Design review of a minibinder against the ATP-dependent 26S proteasome regulatory subunit

The target is the ATP-dependent 26S proteasome regulatory subunit from Methanosarcinaceae, possibly a single domain of it.

Target sequence: MTKAGLWMRKRALIDTEPSITDEKAVEILKEFMSSQPPIGEEKASTVKVLSSSLVWKEDNEDKTRLAWWIRFIDSSFERDDSLPASVLIDAHSGEMLLFDYSRN

Starting binder sequence: PSFDEIVSILVNLFENFLENNGVDPPAFMRLVEEFVSILSSLSRRDREEIKREVKRRVRRDLGNIFDDLIRDLFDIVEEELQ

Predicted complex (target, then binder):
């Protein structure tokens, strides 16, 4: 099987209608941030969502997931002309797949 | 076209694909075809340098979450160019 055929086949098995809304994914993000000691509840409450969209993501076991890609900032980004933070949250299960909280 | 121009075109194509609905498999295959078309006249060494710079620019713009997708894209493109 070609690499293109394999790529397409893996995704054809996945329902592209999300089970959770992007608003629910943002709630999951804030709850996760609130539980992270370097961030905490105060910063989590200042989250501003810049965008949300659906993307494909392979997890650490090469399983393909439909994911909400949420780009955001919080109060710690005011002093930094850095890249917004990003999160990938499984659009069916709500599992946190990747959290890229880099304040460059 | 120059190296920088090729990289800029490819980065724009990739980022536009993500923004316009990155879960549409036919759209991804059109993106593959565009990459193949642009890269077909270049050596493998030049394509590897372009891949590295595309990754760097996408990381600059969007962070490190799409490295795997960029790898898959270029792996498919390289197979098509064999």
């Amino acid at each position: 099987m070609t690499k293109a055929g394999l790529w397409m086949r893996k995704r054809a098995l996945i329902d592209t209608e999300p089970s959770i809304t992007d608003e629910k994914a943002v709630e999951i993000l804030k709850e996760f941030m609130s539980s992270q000691p370097p961030i905490g509840e105060e910063k989590a409450s200042t989250v501003k969502v810049l965008s949300s969209s659906l993307v494909w993501k392979e997890d650490n076991e090469d399983k393909t997931r439909l994911a909400w890609w949420i780009r955001f900032i919080d109060s710690s980004f005011e002093r930094d002309d850095s890249l917004p933070a990003s999160v990938l949250i499984d659009a069916h299960s709500g599992e946190m797949l990747l959290f890229d909280y880099s304040r460059n | 076209p120059s190296f920088d121009e090729i990289v800029s075109i490819l980065v724009n194509l990739f980022e536009n694909f993500l923004e316009n609905n990155g879960v549409d498999p036919p759209a991804f295959m059109r993106l593959v075809e565009e990459f193949v078309s642009i890269l077909s006249s270049l050596s493998r060494r030049d394509r590897e340098e372009i891949k590295r710079e595309v990754k760097r620019r996408v990381r600059r713009d969007l962070g490190n979450i799409f490295d795997d997708l960029i790898r898959d894209l270029f792996d498919i493109v390289e197979e098509e160019l064999q």

Every structure and outcome here is a model's prediction, and none has been confirmed by experiment.

The first step, L62F, comes out about level with the starting design in the prediction. Leu62, in the binder's third helix, rests against the target's Trp69. Phenylalanine keeps that contact and also reaches the target's Arg71, while the backbone hydrogen bond from binder Val23 to target Trp56 disappears. The site seems to accept a ring without profiting from it, and the starting sequence remains the working design.

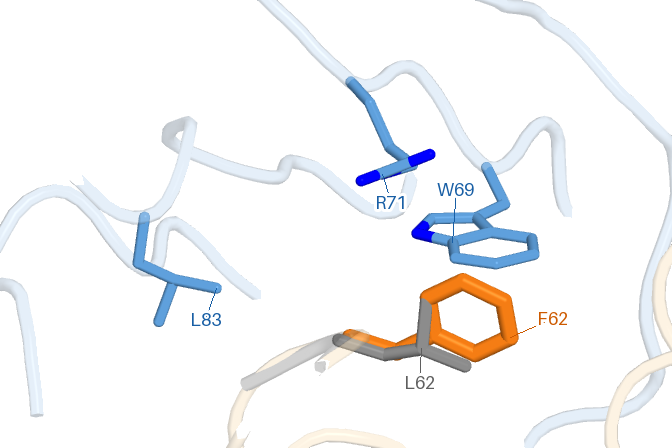
L62F beside target Trp69, Arg71 and Leu83, with the old side chain in gray, the new one in orange and target residues in blue. Dashes in these pictures mark polar contacts in a single prediction; only those that persist from model to model count as bonds in the text.

F28E, in the second helix, is computed to be unfavorable. Binder Phe28 lies against target Trp7, whereas glutamate forms a salt bridge with target Arg11 and a hydrogen bond to Trp56. The binder's Pro25 and Asp72 also lose touch with target Met8 and Trp7, respectively. The new polar links apparently cannot replace the nonpolar packing around this tryptophan.

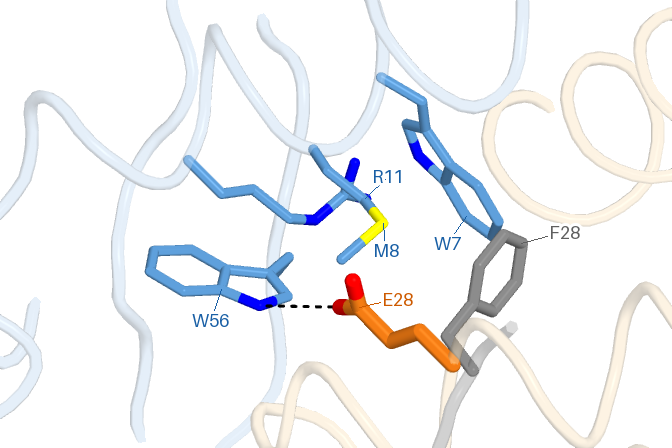
F28E with target Trp7, Met8, Arg11 and Trp56.

The paired change G63F/E79I comes out behind in the prediction. Binder Gly63, in a loop, only grazes the target, and phenylalanine finds no lasting partner there. In the fourth helix, Glu79 touches target Thr2 and Lys3 and hydrogen-bonds to the Lys3 backbone; isoleucine keeps only the packing on Lys3. The binder also shifts on the target. The lost hydrogen bond or a less flexible loop could be responsible.

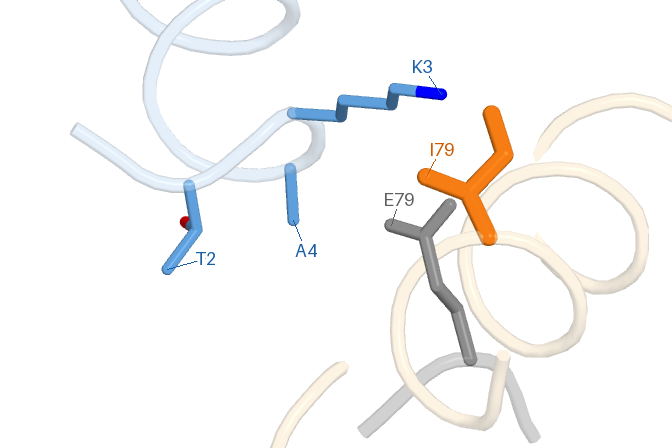
E79I near target Thr2, Lys3 and Ala4.

R59E/I76G is inferior by the score. Binder position 59, in the third helix, just brushes target Leu83 with either charge. Ile76, in the fourth helix, sits against target Lys3, Ala4 and Trp7, and glycine leaves only a faint touch on Ala4. Lost packing and glycine's tendency to destabilize helices are plausible causes, although the step does not separate the two changes.

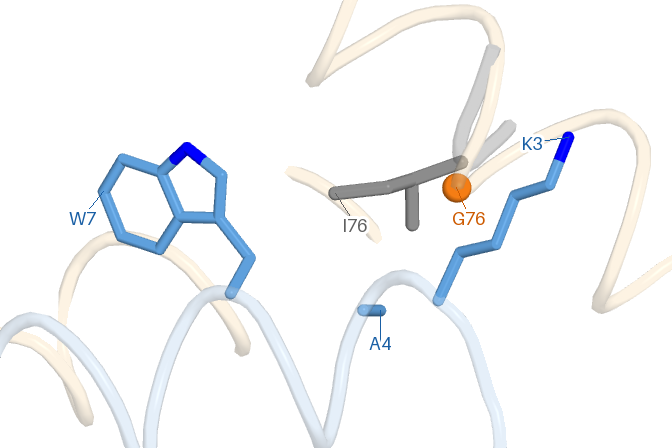
I76G facing target Lys3, Ala4 and Trp7.

With F28W, the design falls far behind in the prediction. Tryptophan meets target Trp7 just as phenylalanine does, and binder Pro25 gains contact with target Trp56. The binder's Val23 loses its backbone hydrogen bond, but that also happens with L62F at no net cost. The larger ring may fit poorly, though the contacts do not explain so large a drop.

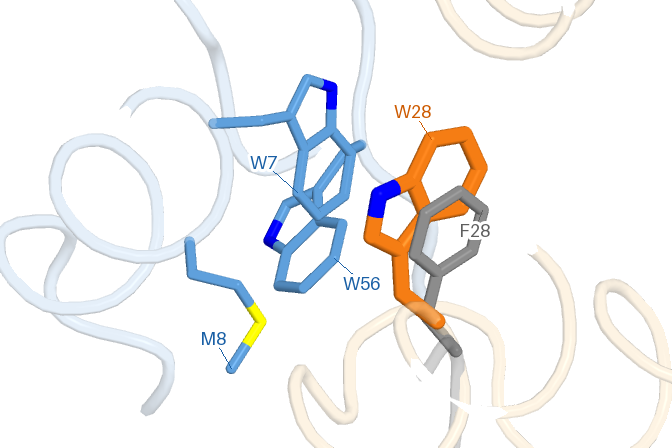
F28W with target Trp7, Met8 and Trp56.

The next step, M29A, is computed to be unfavorable. From the binder's second helix, Met29 spans the target's Ala4 and Met8, which lie a helical turn apart. Alanine reaches only Met8, so the shorter side chain probably leaves part of this nonpolar face uncovered.

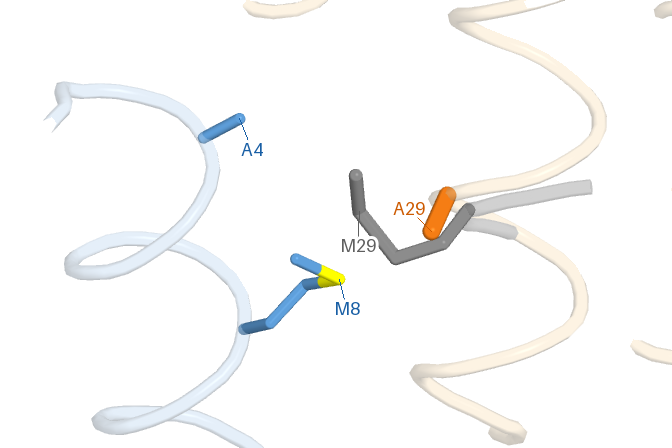
M29A opposite target Ala4 and Met8.

F66Y/I76M is far inferior by the score. In the working design, these fourth-helix residues serve different patches: Phe66 lies on the target's strand residues Val55 and Trp69, and Ile76 on its Lys3, Ala4 and Trp7. The model cannot place the variant reliably, so its contacts are unknown. A buried hydroxyl at 66 or a more flexible chain at 76 might be costly, but neither is tested alone.

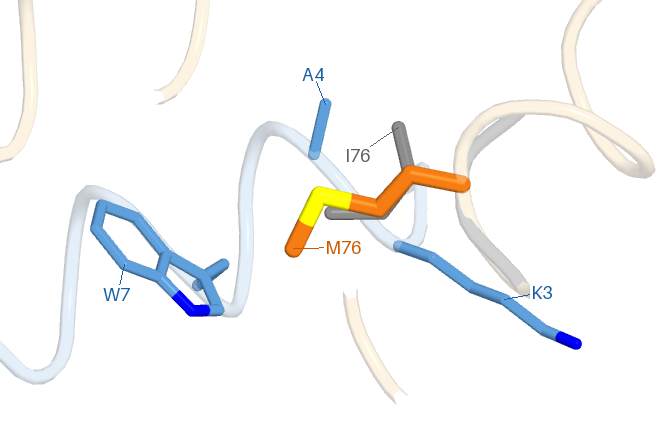
I76M laid onto the earlier design's pose, with target Lys3, Ala4 and Trp7.

Together, P25L/I65E are computed to be strongly unfavorable. Binder Pro25, in the second helix, touches target Met8, and Ile65, in the fourth, nestles among target Trp69, Leu88 and Leu98. This variant also has no dependable position on the target. A charge in that hydrophobic patch is a reasonable suspect, but removing the rigid proline may matter too.

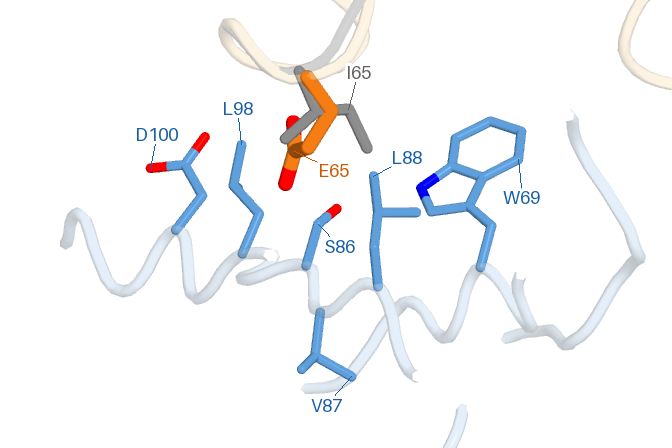
I65E laid onto the earlier design's pose, with target Trp69, Leu88, Leu98 and their neighbors.

The charge reversal D68K leaves the score essentially unchanged. Asp68, in the binder's fourth helix, forms a salt bridge with target Lys57, and lysine pairs with the adjacent Glu58 instead. Because the target offers opposite charges side by side, one bridge can apparently stand in for the other. The working design is still the starting sequence.

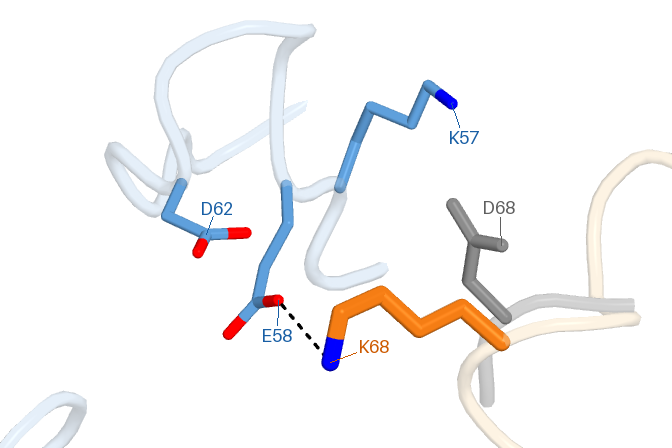
D68K near target Lys57, Glu58 and Asp62.

V23I comes out ahead in the prediction and enters the working design. Val23, in the loop before the binder's second helix, fits against target Leu54, Val55, Trp56 and Leu66. Isoleucine preserves these contacts and the backbone hydrogen bond to Trp56, and extends to target Thr16. Elsewhere, binder Asp68 settles against target Lys57, and binder Arg71 gains a salt bridge with target Glu58. The extra carbon probably fills spare room while keeping valine's branched shape.

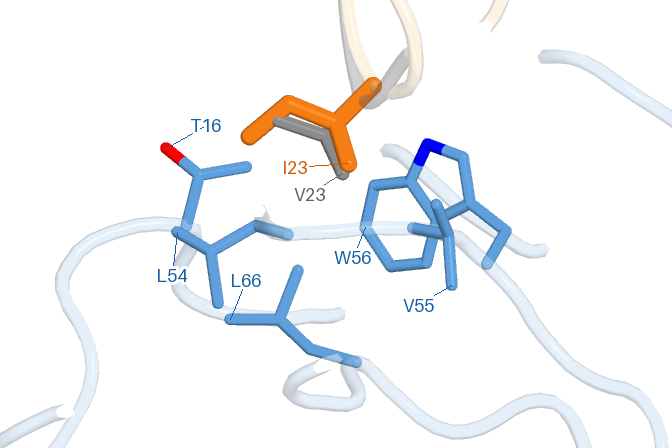
V23I among target Thr16, Leu54, Val55, Trp56 and Leu66.

Made on that background, M29F is superior by the score and is carried forward. Phenylalanine holds methionine's contacts with target Ala4 and Met8 and adds Trp7. Binder Pro25 also meets Trp7 as binder Leu69 leaves it, and binder Asp75 picks up target Lys3. Taken with the alanine result, this suggests that position 29 benefits from broad nonpolar coverage of the target helix.

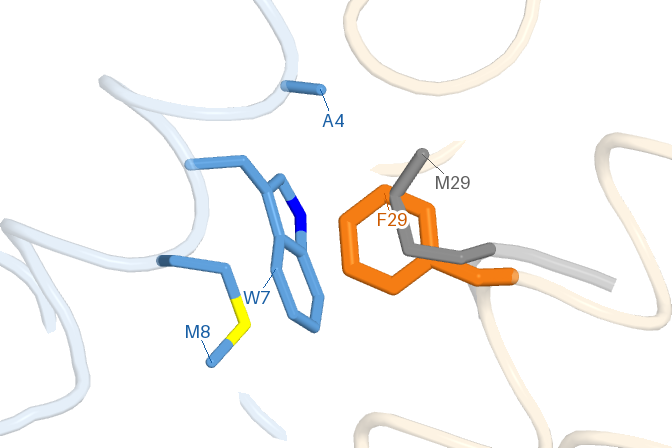
M29F against target Ala4, Trp7 and Met8.

D68L comes out behind the working design in the prediction. By now, binder Asp68 touches target Lys57 and Glu58, with a salt bridge to the former and a hydrogen bond to the latter's backbone. Leucine merely leans on Glu58. The backbone hydrogen bond from binder Ile65 to target Lys57 goes too, as does the salt bridge from binder Asp72 to target Arg11. These losses seem to outweigh any relief of repulsion from Glu58.

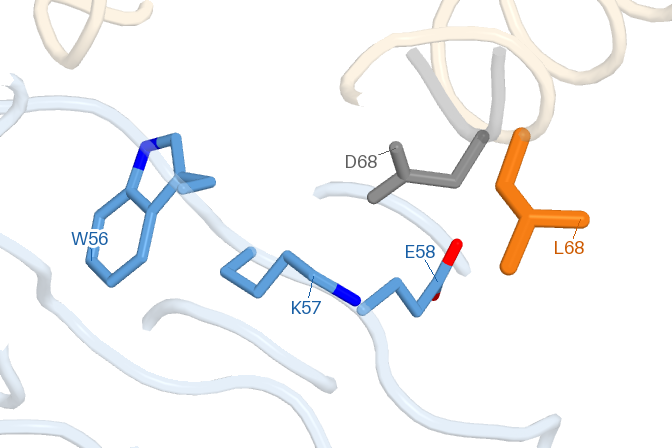
D68L beside target Trp56, Lys57 and Glu58.

G63F/D75R is computed to be highly unfavorable. Phenylalanine at binder position 63 again makes no stable contact, and arginine gives up Asp75's hold on target Lys3, perhaps through charge repulsion. The binder's Pro25 and Phe29 come away from target Trp7, and its Ile23 loses the backbone hydrogen bond. Both steps containing G63F fall behind, which casts suspicion on that change without isolating it.

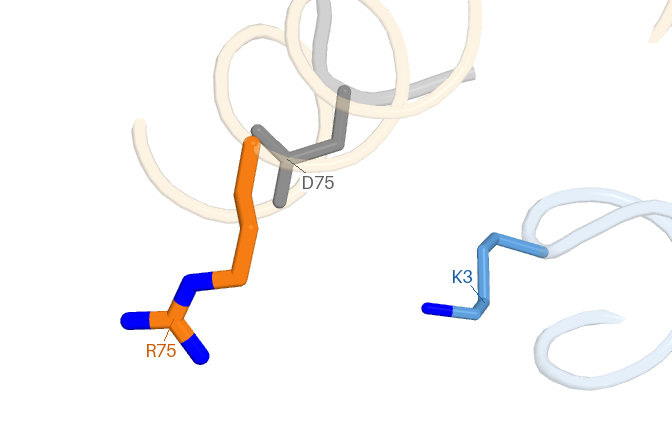
D75R next to target Lys3.

By the score, F29Y is inferior to the working design. Tyrosine adds only a hydroxyl, yet it retains just Met8 of the target residues under Phe29, losing Ala4 and Trp7. Binder Pro25 also parts from target Trp7. The polar tip probably keeps the ring from seating on this nonpolar surface, so size alone does not appear to satisfy position 29.

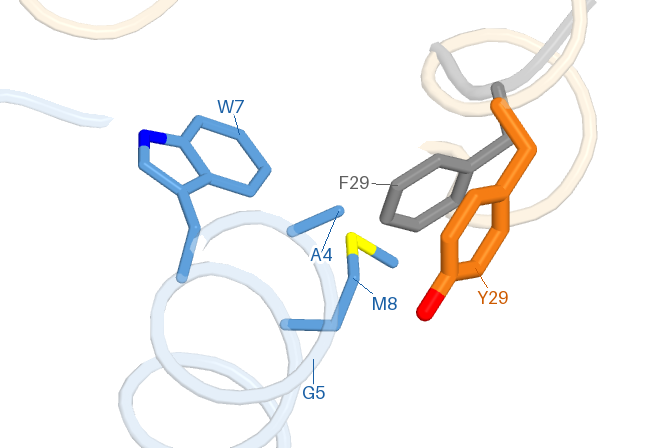
F29Y with target Ala4, Gly5, Trp7 and Met8.

The prediction puts D75T/E79D behind as well. Threonine at binder position 75 still touches target Lys3. Aspartate at 79 does too, but it lacks glutamate's contact with target Thr2 and its hydrogen bond to the Lys3 backbone. The shorter acid may be unable to reach the start of the target helix, although a cost from threonine, which suits helices poorly, cannot be excluded.

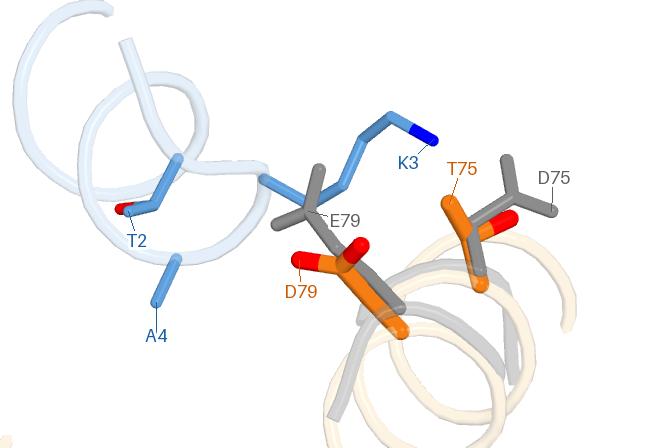
E79D and D75T near target Thr2, Lys3 and Ala4.

P1M/I65M is computed to be favorable, and both changes join the working design. Binder position 1 has no persistent contact with the target in either form. At 65, methionine keeps target Leu88 and Leu98 and the backbone hydrogen bond to Lys57, while trading Trp69 for Ser86 and Asp100. Binder Leu69 returns to target Trp7. A longer, flexible chain may follow the strand surface better, but P1M could also contribute.

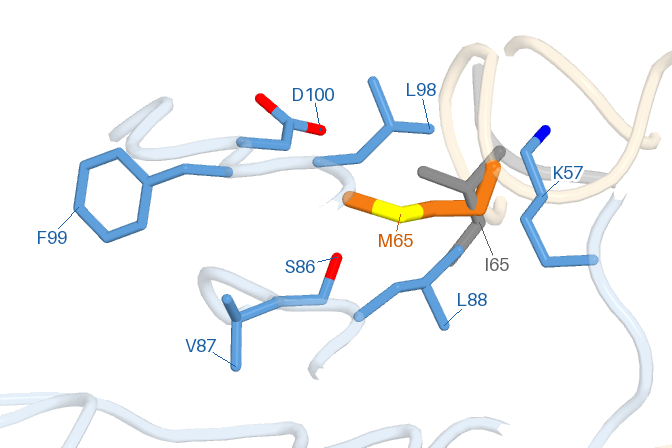
I65M with target Lys57, Ser86, Leu88, Leu98, Asp100 and their neighbors.

D72M comes out far behind in the prediction. Asp72, in the binder's fourth helix, lies against target Trp7 and forms a salt bridge with Arg11, despite the like charge of target Glu58 nearby. Methionine instead touches target Arg11, Leu13 and Glu58, with no bridge. The binder's Ile23 and Met65 lose their backbone hydrogen bonds, and its Phe29 leaves target Met8. The aspartate may therefore help keep the wider interface aligned.

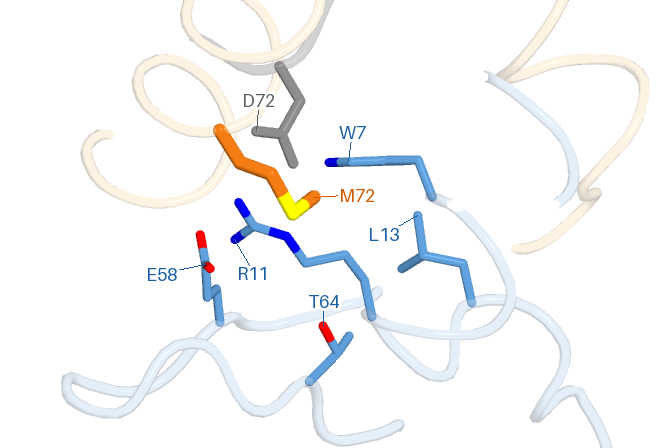
D72M among target Trp7, Arg11, Leu13, Glu58 and Thr64.

The best design overall carries P1M/V23I/M29F/I65M. It is far superior to the starting design by the score, and its interface is predicted with confidence.

Final binder sequence: MSFDEIVSILVNLFENFLENNGIDPPAFFRLVEEFVSILSSLSRRDREEIKREVKRRVRRDLGNMFDDLIRDLFDIVEEELQ

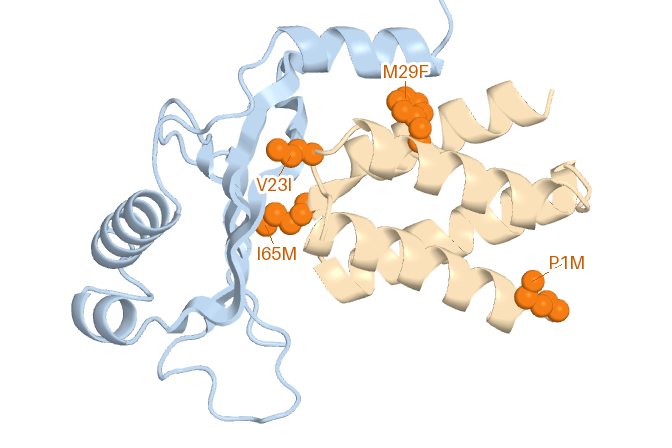
The final complex, with the target in pale blue, the binder in pale orange and side chains that differ from the start as orange spheres.

The predictions favor a binder that covers two largely nonpolar regions of this target. On the target's strands, they favor branched Ile23 against Leu54, Val55, Trp56 and Leu66, and a hydrophobic residue at binder position 65, here methionine, over Leu88 and Leu98. The binder's Leu18, Leu62 and Phe66 surround target Trp69, with phenylalanine tolerated at 62. On the target helix bearing Ala4, Trp7 and Met8, phenylalanine is the best residue tried at both binder positions 28 and 29, supported by Pro25, Leu69 and Ile76.

Around that packing, the predictions favor charged partners: binder Asp72 for target Arg11, either aspartate or lysine at 68 for target Lys57 or Glu58, and probably the full length of Glu79 for the target's Lys3 backbone. The final model also pairs binder Glu19 with target Arg71, and binder Arg71 with target Glu58. The changes to avoid are glutamate or tryptophan at 28, alanine or tyrosine at 29, leucine at 68 and methionine at 72. Evidence from paired changes alone also argues for caution about a charge at 65, a hydroxyl on the ring at 66, arginine at 75, and replacing Gly63 or Ile76.